Redesigning an antibody against a Halobacteriales protein

The surface this antibody covers is mostly beta strand, with short loops at its edges and a stretch near the target's C terminus alongside. Glycines and alanines leave parts of it low and open, while acidic and basic side chains stand around them. The target is a twin-arginine translocation signal domain-containing protein from Halobacteriales, possibly just one domain of it, and the binder is an antibody Fv.

Target sequence: MTRRRFLGVLGGVGLALLPGCASGDTPESRFRGALASAGVGIRALSAARGGWELEYLTTATTTDGLRAEARTIALAYADHHPEGDHTLGAVAIADAEDALAAEWRVEAAWTTDGETAYFDRVRETTDAF

Starting antibody: VH: EVQLQQSGAELVRAGSSVKMSCKASGYTFTSYTMNWVKQRPGQGLEWIGYIYTYFGITKYNEKFKGKTTLTVDKSSSTAYMQLRSLTSEDSAVYFCARDTNFFFSFRLAYWGQGTTLTVSS VL: DIQMTQTTSSLSASLGDRVTISCRASQDIKNFLNWYQQKPDGTVSLLIYYADDLESGVPSRFSGSGSGTDYSLTISNLEQEDIATYFCQQRYSPRGTFGGGTKLEIK

Backbone model:
């Protein structure tokens, strides 16, 4: 499902006063907002060639917990990814030890699949969950 | 600054086991996976497996399941590889190599010097 | 399960030459392809990652190219220190596999 909201809710500013979009209404800002709403702590999110790199704070103590967090993030990405070829690379960091808990990816092209197939592809990118 | 120092050469008998080490320094040991790579004389590089330090999850090339055990000691920033039931096919140089955490750039940026294993009959 | 093939196992070239080393994957690996150099003393170092990005400190005479299943490493203006064996590795899967290597010798 395509989540193009270039002219969606323009938080805090008058509707369309500027050239058709608010400065804080980008795919990235919506993705950050979706993660925050889901309780996912962002340590870093940056643009890279071909997509985004996300470092997120995990509170999971099991592989099932890591999988549930990854599913939440992957669904938010499906809702808010930029148009075109795009990839999210994600790294789960355990806050207390700065420890790598998981690494996985998702491609925007997978978001047009059914939800089960979408997450199955995400799981194929990693051995962590 | 980032350094991976591997244990010294080993000469062991066929049928025995060996455990070699890879001591890391210059970075936060638990923040990265550690990979192990085999190279037989005159041959190419063969990925053995890697270890995540947070949950202790290990993944192996199918060829090395049952042959290899990967472990870590977080307090000493040291990764270990144990090989069992040694044969002449296990005579090789074994490298440890640190991966990166950046997805578009997963790469083995830092390599140990290698540990030479010679298995005698 | 992803196989990496370097059809040329060895090359001979002269100082100053332009050399191209090829690598082919058994499936589309979406540019998740790295190149490594192994010097005669056994030292291994990274040259190129993500098909065409030069690792910090690597001379600009090294370059990578390709997409899909077909990738290349090019060394322009070959120097004596470039005597080495060159390996490609896919990182499309977490269980990255290496090509068989291409040994480069100077005539």
């Amino acid at each position: 499902m395509t989540r193009r909201r270039f002219l969606g809710v323009l938080g805090g500013v008058g509707l369309a006063l500027l050239p058709g979009c608010a400065s804080g209404d980008t795919p990235e800002s919506r993705f950050r907002g979706a993660l925050a709403s889901a309780g996912v702590g962002i340590r870093a999110l940056s643009a890279a060639r071909g997509g985004w790199e996300l470092e997120y704070l995990t509170t999971a103590t099991t592989t099932d917990g890591l999988r549930a967090e990854a599913r939440t993030i992957a669904l938010a990405y499906a809702d808010h990814h930029p148009e075109g070829d795009h990839t999210l690379g994600a790294v789960a960091i355990a806050d207390a030890e700065d420890a790598l808990a998981a690494e996985w990816r998702v491609e925007a092209a997978w978001t047009t699949d059914g939800e089960t197939a979408y997450f199955d592809r995400v799981r194929e990118t990693t051995d962590a969950f | 600054e980032v350094q991976l120092q591997q244990s010294g050469a080993e000469l062991v008998r066929a049928g025995s086991s060996v455990k070699m080490s890879c001591k890391a320094s210059g970075y936060t040991f638990t923040s990265y996976t550690m990979n192990w790579v085999k190279q037989r004389p005159g041959q190419g590089l063969e990925w053995i497996g890697y270890i995540y330090t947070y949950f202790g999850i290990t993944k192996y090339n199918e060829k090395f399941k049952g042959k290899t055990t990967l472990t870590v000691d977080k307090s000493s920033s040291t990764a270990y590889m144990q090989l069992r039931s040694l044969t002449s096919e296990d005579s090789a140089v074994y490298f440890c190599a640190r991966d990166t955490n950046f997805f578009f750039s997963f790469r083995l940026a830092y390599w140990g010097q290698g540990t030479t294993l010679t298995v005698s009959s | 399960d992803i196989q990496m093939t370097q059809t040329t196992s060895s090359l001979s070239a002269s100082l100053g030459d332009r050399v191209t080393i090829s690598c082919r994957a058994s499936q589309d690996i979406k540019n998740f392809l790295n190149w490594y150099q192994q010097k005669p003393d056994g030292t291994v170092s990274l040259l190129i990652y993500y098909a065409d990005d030069l690792e910090s400190g690597v001379p600009s005479r090294f370059s990578g190219s390709g997409s899909g299943t077909d990738y290349s490493l090019t060394i322009s203006n070959l120097e004596q220190e470039d005597i080495a064996t060159y390996f490609c590795q896919q990182r499309y899967s977490p269980r990255g596999t290496f090509g068989g290597g291409t040994k480069l010798e100077i005539k």

All structures and binding effects here are model predictions, not experimental findings. Residues are numbered sequentially along each chain, without a standard antibody scheme.

At the start, heavy-chain CDR-H1 and CDR-H2 cover the target's A94 to E103 region and reach D127. The phenylalanines of CDR-H3 lie across the strands, and the light chain meets the target's R49, R105, E107 and C-terminal stretch. Each mutant is made from the best design so far, called the baseline, and compared with it.

What happens with heavy-chain Y50W, Y52F and N101F? Computed binding goes down. In the baseline, heavy-chain Y50 hydrogen-bonds to the target's D127, Y52 rests against L100, A102, E103 and A128, and N101 only grazes V91 and L100. Both tyrosines lose their hydroxyls, which could matter beside acidic residues, but the mutant cannot be placed reliably enough to check. The baseline stays.

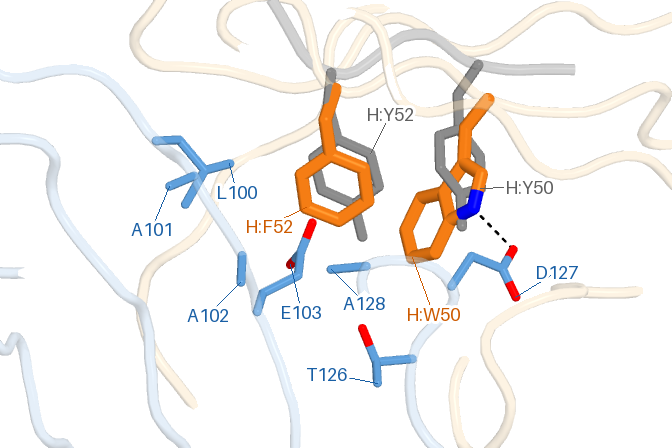
Heavy-chain Y52F and Y50W near the target's L100, E103 and D127, with old side chains in gray, new ones in orange and target residues in blue. Dashes in these pictures mark polar contacts in a single prediction; a bond that most other predictions lack is treated as absent in the text.

How does heavy-chain Y50W fare with heavy-chain Y52G and light-chain Y50L? This mutant ranks far lower, and its position on the target is uncertain. Glycine removes the whole ring that lay against the target's L100 to E103 strand, and leucine replaces the light-chain ring that leaned on the target's R49. Lost aromatic surface is a plausible cause, though the replacements cannot be separated.

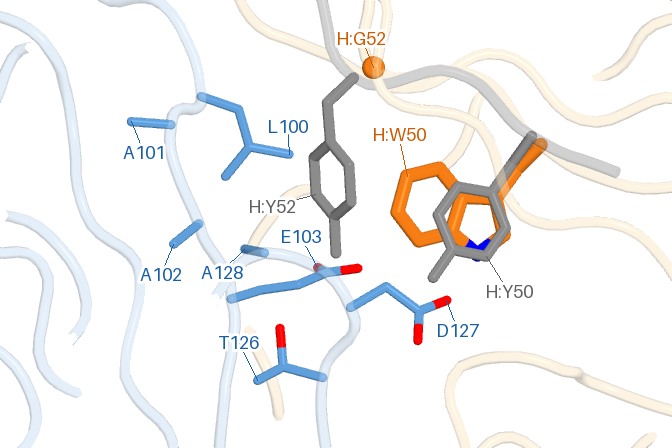
Heavy-chain Y52G and Y50W beside the target's L100 to E103 and D127.

What about heavy-chain S31G and K59D with light-chain R95Y? Computed binding is about unchanged, so the baseline stands. Heavy-chain G31 lacks serine's hydrogen bond to the backbone of the target's D98. Heavy-chain D59 still touches the target's D127 but now brings a like charge close, and light-chain Y95 gives up the salt bridge to D127 without finding a steady partner. The contacts do not explain the tie, which suggests these polar links are negotiable.

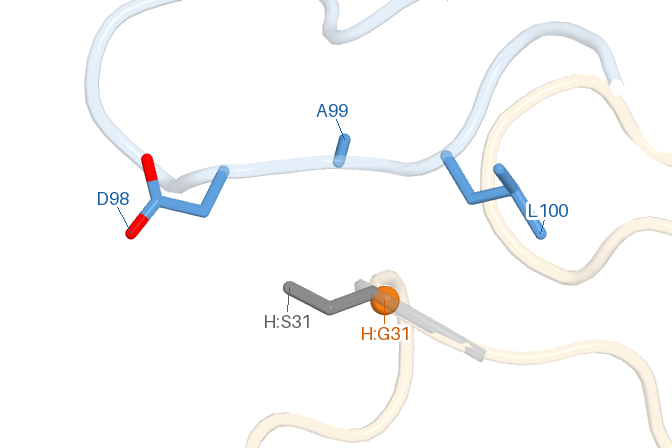
Heavy-chain S31G next to the target's D98, A99 and L100.

How do heavy-chain S31A, T100D and N101E compare? The mutant ranks lower and has no dependable modelled complex. Alanine cannot make serine's bond to the target's D98 backbone. The other replacements put acids into CDR-H3, where T100 had no steady contact and N101 brushed the target's V91 and L100. Negative charge may sit poorly by those nonpolar residues, with the target's E103 also nearby.

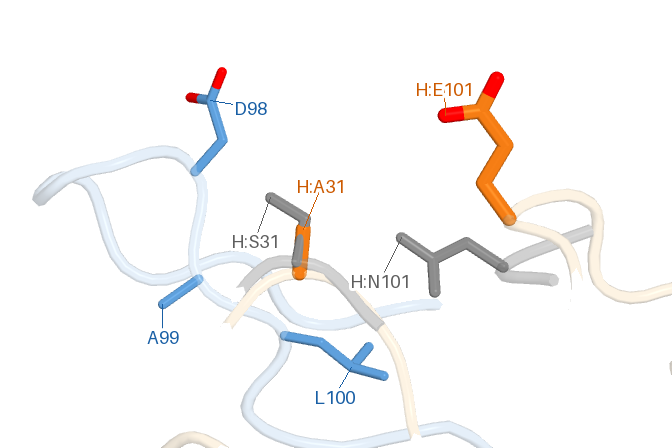
Heavy-chain S31A and N101E, with the target's D98, A99 and L100.

What comes of heavy-chain N101F and F103R together with light-chain Y92R? Computed binding goes up, and this mutant becomes the baseline. Where asparagine hardly touched, heavy-chain F101 settles against the target's G89, V91 and E103, a sensible place for a flat, nonpolar ring. Heavy-chain R103 trades phenylalanine's contacts with G89 and R105 for a backbone hydrogen bond to the target's E53.

Light-chain R92 keeps its backbone bond to the target's R105, though it puts positive charge near R105 and R121. Elsewhere, light-chain R95 sits closer against the target's D127, while heavy-chain Y52 loosens from E103 and light-chain Y50 from R49. The new packing may outweigh these costs, but N101F also appeared in the first mutant, which ranked lower, so the credit belongs to the set.

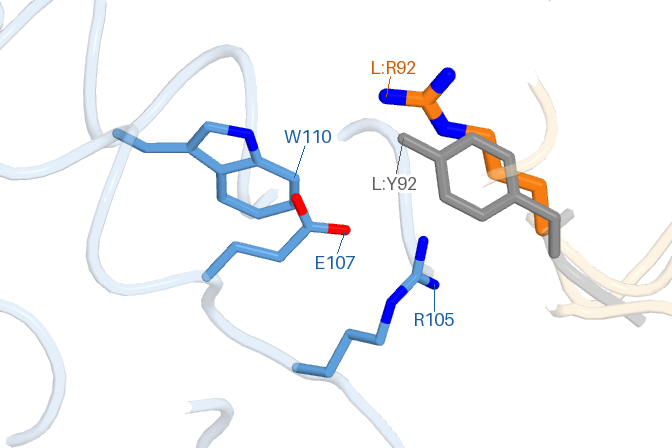
Light-chain Y92R alongside the target's R105, E107 and W110.

Where do heavy-chain F55L and F106N with light-chain D53E land? They rank lower than the new baseline. Heavy-chain L55 leaves the target's A101 and merely skims L66, while heavy-chain N106 swaps ring contact with the target's E103 for a hydrogen bond. Light-chain E53 preserves the salt bridge to the target's R49. Heavy-chain Y52 gains contacts, but T30 and K59 lose hydrogen bonds and F101 slips off the target's G89. Removing the rings may loosen the fit, and the mutant is set aside.

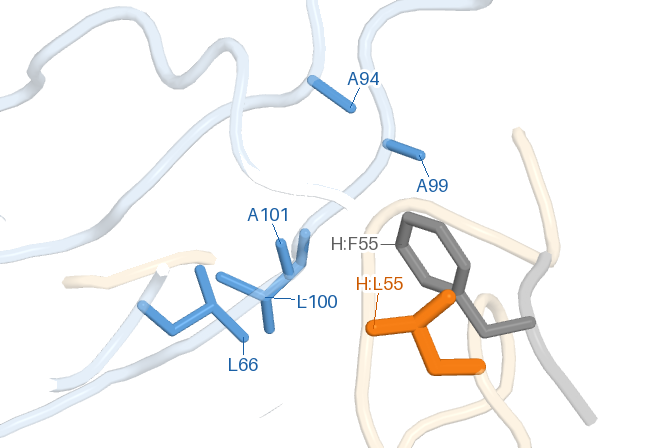
Heavy-chain F55L among the target's L66, A94 and A101.

What do heavy-chain Y32R, T33S and F106Y do? Computed binding goes down. Heavy-chain positions 32 and 33 stay at the fringe of the target's L100. Y106 keeps its ring against the target's E103 and adds hydrogen bonds to the backbone of E103 and T125. However, heavy-chain T30 and S31 lose their bonds to the target's E97 and D98 backbone, and CDR-H2 shifts its contacts. A local gain seems to be offset by disturbance elsewhere.

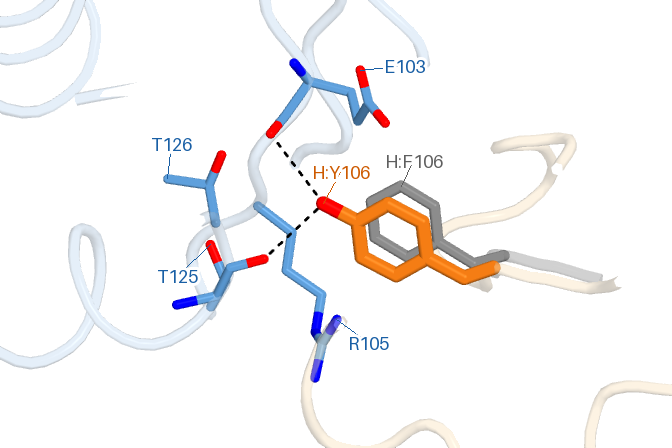
Heavy-chain F106Y near the target's E103, T125 and T126.

How does the antibody respond to heavy-chain Y32F and F104L with light-chain D52K? It ranks far lower, with no trustworthy placement. Heavy-chain Y32 was peripheral, but F104 spread over the target's R49 to E53 and T87, a glycine-rich patch that leucine would cover less broadly. Light-chain D52 formed a salt bridge with the target's R49, which lysine would repel. Either change could account for the drop.

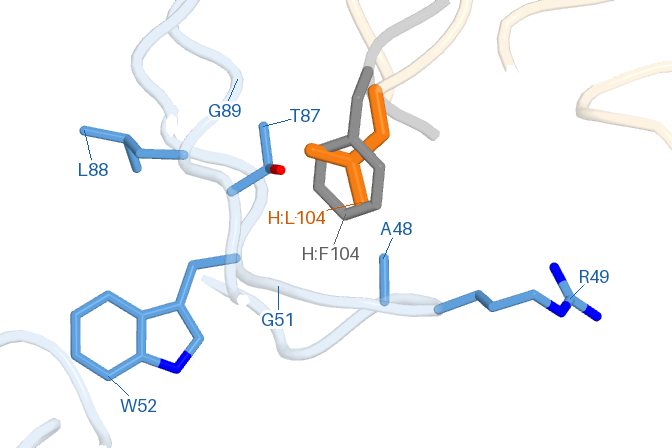
Heavy-chain F104L over the target's R49, G51, W52 and T87.

What follows from heavy-chain Y52H and F55G with light-chain Y50W? Computed binding goes down sharply. In the baseline, heavy-chain Y52 and F55 cover the target's L100 and A101, while light-chain Y50 scarcely reaches R49. A smaller, more polar histidine and a bare glycine probably strip away that nonpolar cover, although the new complex is too uncertain to show it.

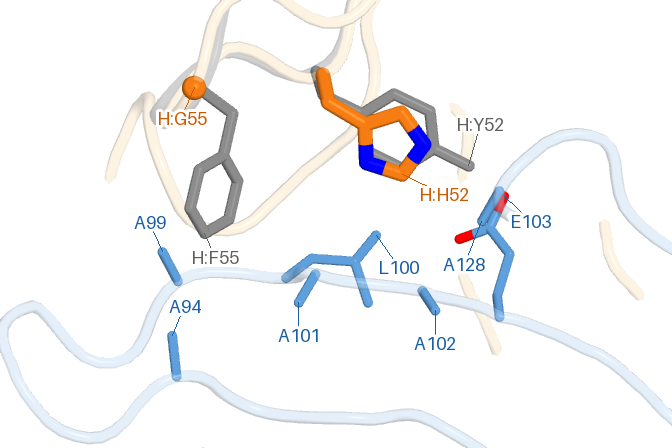
Heavy-chain Y52H and F55G by the target's A94, L100 and A101.

How about heavy-chain S31Y, T33N and R103Y? This combination ranks far lower and lacks a reliable structure. Heavy-chain S31 bonded to the target's D98 backbone, T33 lightly touched L100 and E103, and R103 bonded to E53 through backbone. Tyrosine might crowd the space serine occupied, but the old contacts do not single out a cause.

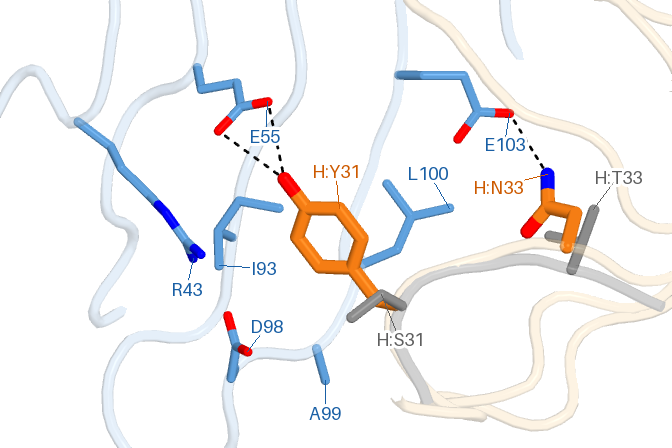
Heavy-chain S31Y and T33N around the target's D98, L100 and E103.

What is the effect of heavy-chain Y54R and F106R plus light-chain R95K? Computed binding goes a long way down, and no clear docking emerges. Heavy-chain Y54 lay against the target's E97 and A99, and F106 against E103, while light-chain R95 paired with D127. Arginine looks like a natural match for the glutamates, but its flexible chain may be a poor substitute for a flat ring.

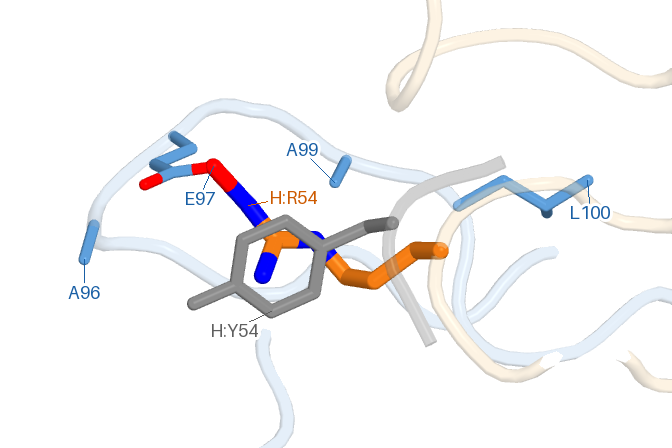
Heavy-chain Y54R beside the target's E97, A99 and L100.

And heavy-chain Y52R, F55W and K59N? The mutant ranks far lower, again without a credible placement. Arginine puts a charge where heavy-chain Y52 met the target's nonpolar L100, and tryptophan enlarges the ring over A101. Asparagine is shorter than heavy-chain K59, which reached the backbone of the target's D127. Any of these could contribute.

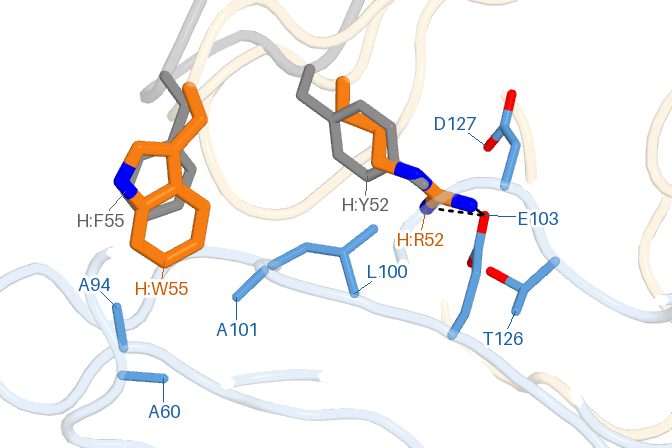
Heavy-chain Y52R and F55W, with the target's L100, A101 and E103.

What happens with heavy-chain F102M and light-chain D53N and S93T? Computed binding goes down. Heavy-chain M102 and light-chain T93 touch the target as faintly as their predecessors. The clearest change is that neutral light-chain N53 cannot keep aspartate's salt bridge to the target's R49. Heavy-chain F104 also loses the target's W52, and light-chain R95 eases away from D127. The missing charge pair is a reasonable suspect.

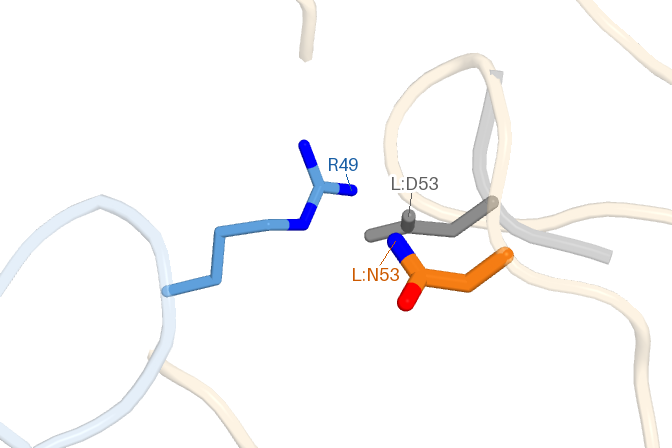
Light-chain D53N facing the target's R49.

Where do heavy-chain F55L and F102V with light-chain R95P leave things? They rank far lower, and the modelled complex is unreliable. Leucine again replaces the heavy-chain ring on the target's A101, and valine replaces one that only brushed E53. Proline removes the light-chain salt bridge to the target's D127 and, following light-chain P94, may also constrain the loop.

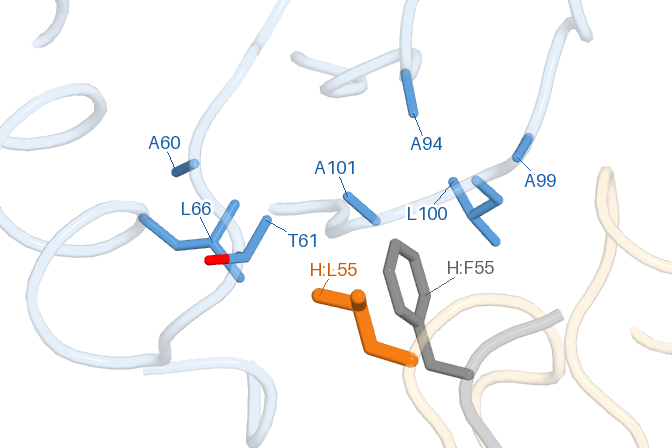
Heavy-chain F55L near the target's A94, L100 and A101.

What do heavy-chain F55W and F104W with light-chain F32Y bring? Computed binding goes up, making this the new baseline. Heavy-chain W55 keeps the target's A101, extends to A94 and hydrogen-bonds to the L100 backbone, which phenylalanine's side chain cannot do. Heavy-chain W104 retains the old patch and spreads onto the target's A48, G89 and R105, while F102 closes on E53. Light-chain Y32 stays against the target's R105 and adds hydrogen bonds to R105 and E107.

Each replacement keeps a ring while adding reach or a polar group, which plausibly suits this open surface. None is tested alone, and F55W earlier ranked far lower in different company.

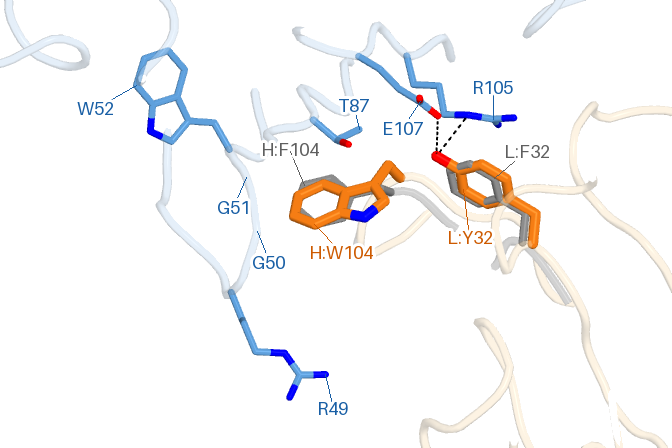
Heavy-chain F104W and light-chain F32Y with the target's R49 to W52, R105 and E107.

How do heavy-chain T33Q, W104F and F106N fare? The mutant ranks far lower. Heavy-chain Q33 gains contact with the target's L100 and a hydrogen bond to E103, but N106 hardly reaches E103. F104 covers less than tryptophan did, losing the target's A48 to G50, W52 and R105. Heavy-chain W55 also loses A94 and its L100 bond despite some new CDR-H2 contacts, suggesting a wider shift in the fit.

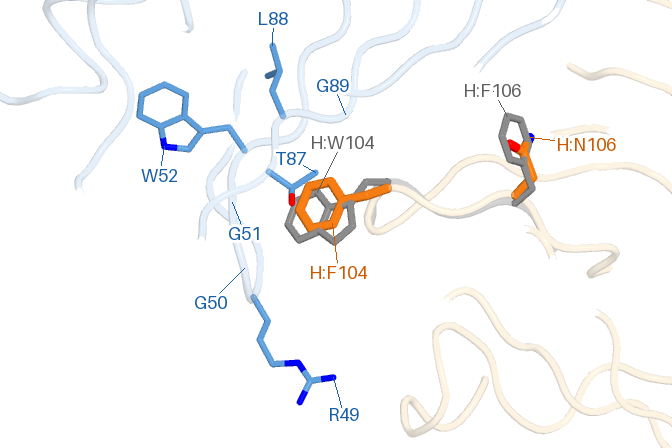
Heavy-chain W104F and F106N, with the target's R49 to W52 and T87 to G89.

What about heavy-chain W104F with light-chain Y32F and R91Q? Computed binding goes down steeply. Heavy-chain F104 now only skims the target's R49, G89 and R105. Light-chain F32 still rests on R105 but loses the hydroxyl's bonds, and Q91 gives up a faint touch on the same target residue. Heavy-chain W55 again loses the target's A94 and L100, and T30 loses E97. Both W104F mutants point toward tryptophan helping to seat the antibody, though neither isolates it.

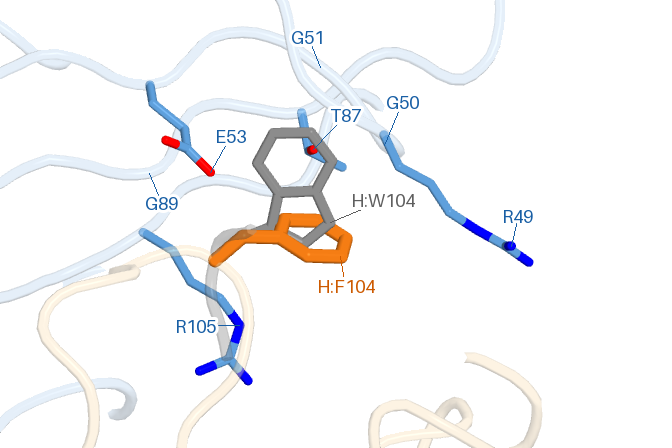
Heavy-chain W104F near the target's R49, G89 and R105.

The best design overall carries heavy-chain F55W, N101F, F103R and F104W with light-chain F32Y and Y92R. It ranks far higher than the start, and its predicted interface is moderately confident.

Final antibody: VH: EVQLQQSGAELVRAGSSVKMSCKASGYTFTSYTMNWVKQRPGQGLEWIGYIYTYWGITKYNEKFKGKTTLTVDKSSSTAYMQLRSLTSEDSAVYFCARDTFFRWSFRLAYWGQGTTLTVSS VL: DIQMTQTTSSLSASLGDRVTISCRASQDIKNYLNWYQQKPDGTVSLLIYYADDLESGVPSRFSGSGSGTDYSLTISNLEQEDIATYFCQQRRSPRGTFGGGTKLEIK

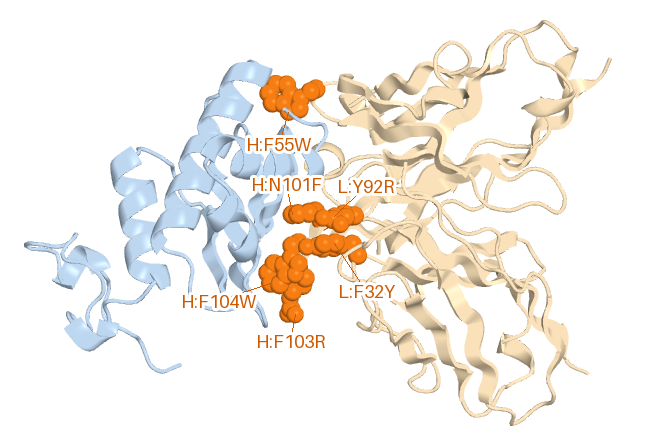
The final complex, with the target in pale blue, the antibody in pale orange and side chains that differ from the start as orange spheres.

On this target, the predictions favor broad aromatic side chains over the low parts of the strands. That means heavy-chain W104 on the target's A48 to E53 patch, F101 on G89 and V91, and W55 on A94 and A101, supported by Y52, Y54 and F106 along A99 to E103. Around that core they favor light-chain Y32 bonding to the target's R105 and E107, an acidic CDR-L2 near R49, and small polar residues at heavy-chain 30 and 31 for the E97 to L100 backbone. Heavy-chain Y50 and K59 and light-chain R95 hold the target's D127, although the charge pairing there appears more flexible.

The things to avoid are shrinking the rings at heavy-chain 52, 55, 104 and 106, adding acids at heavy-chain 100 and 101, and removing negative charge opposite the target's R49. Since every mutant combines several replacements, these are patterns in the predictions, and the effect of any single replacement remains an inference.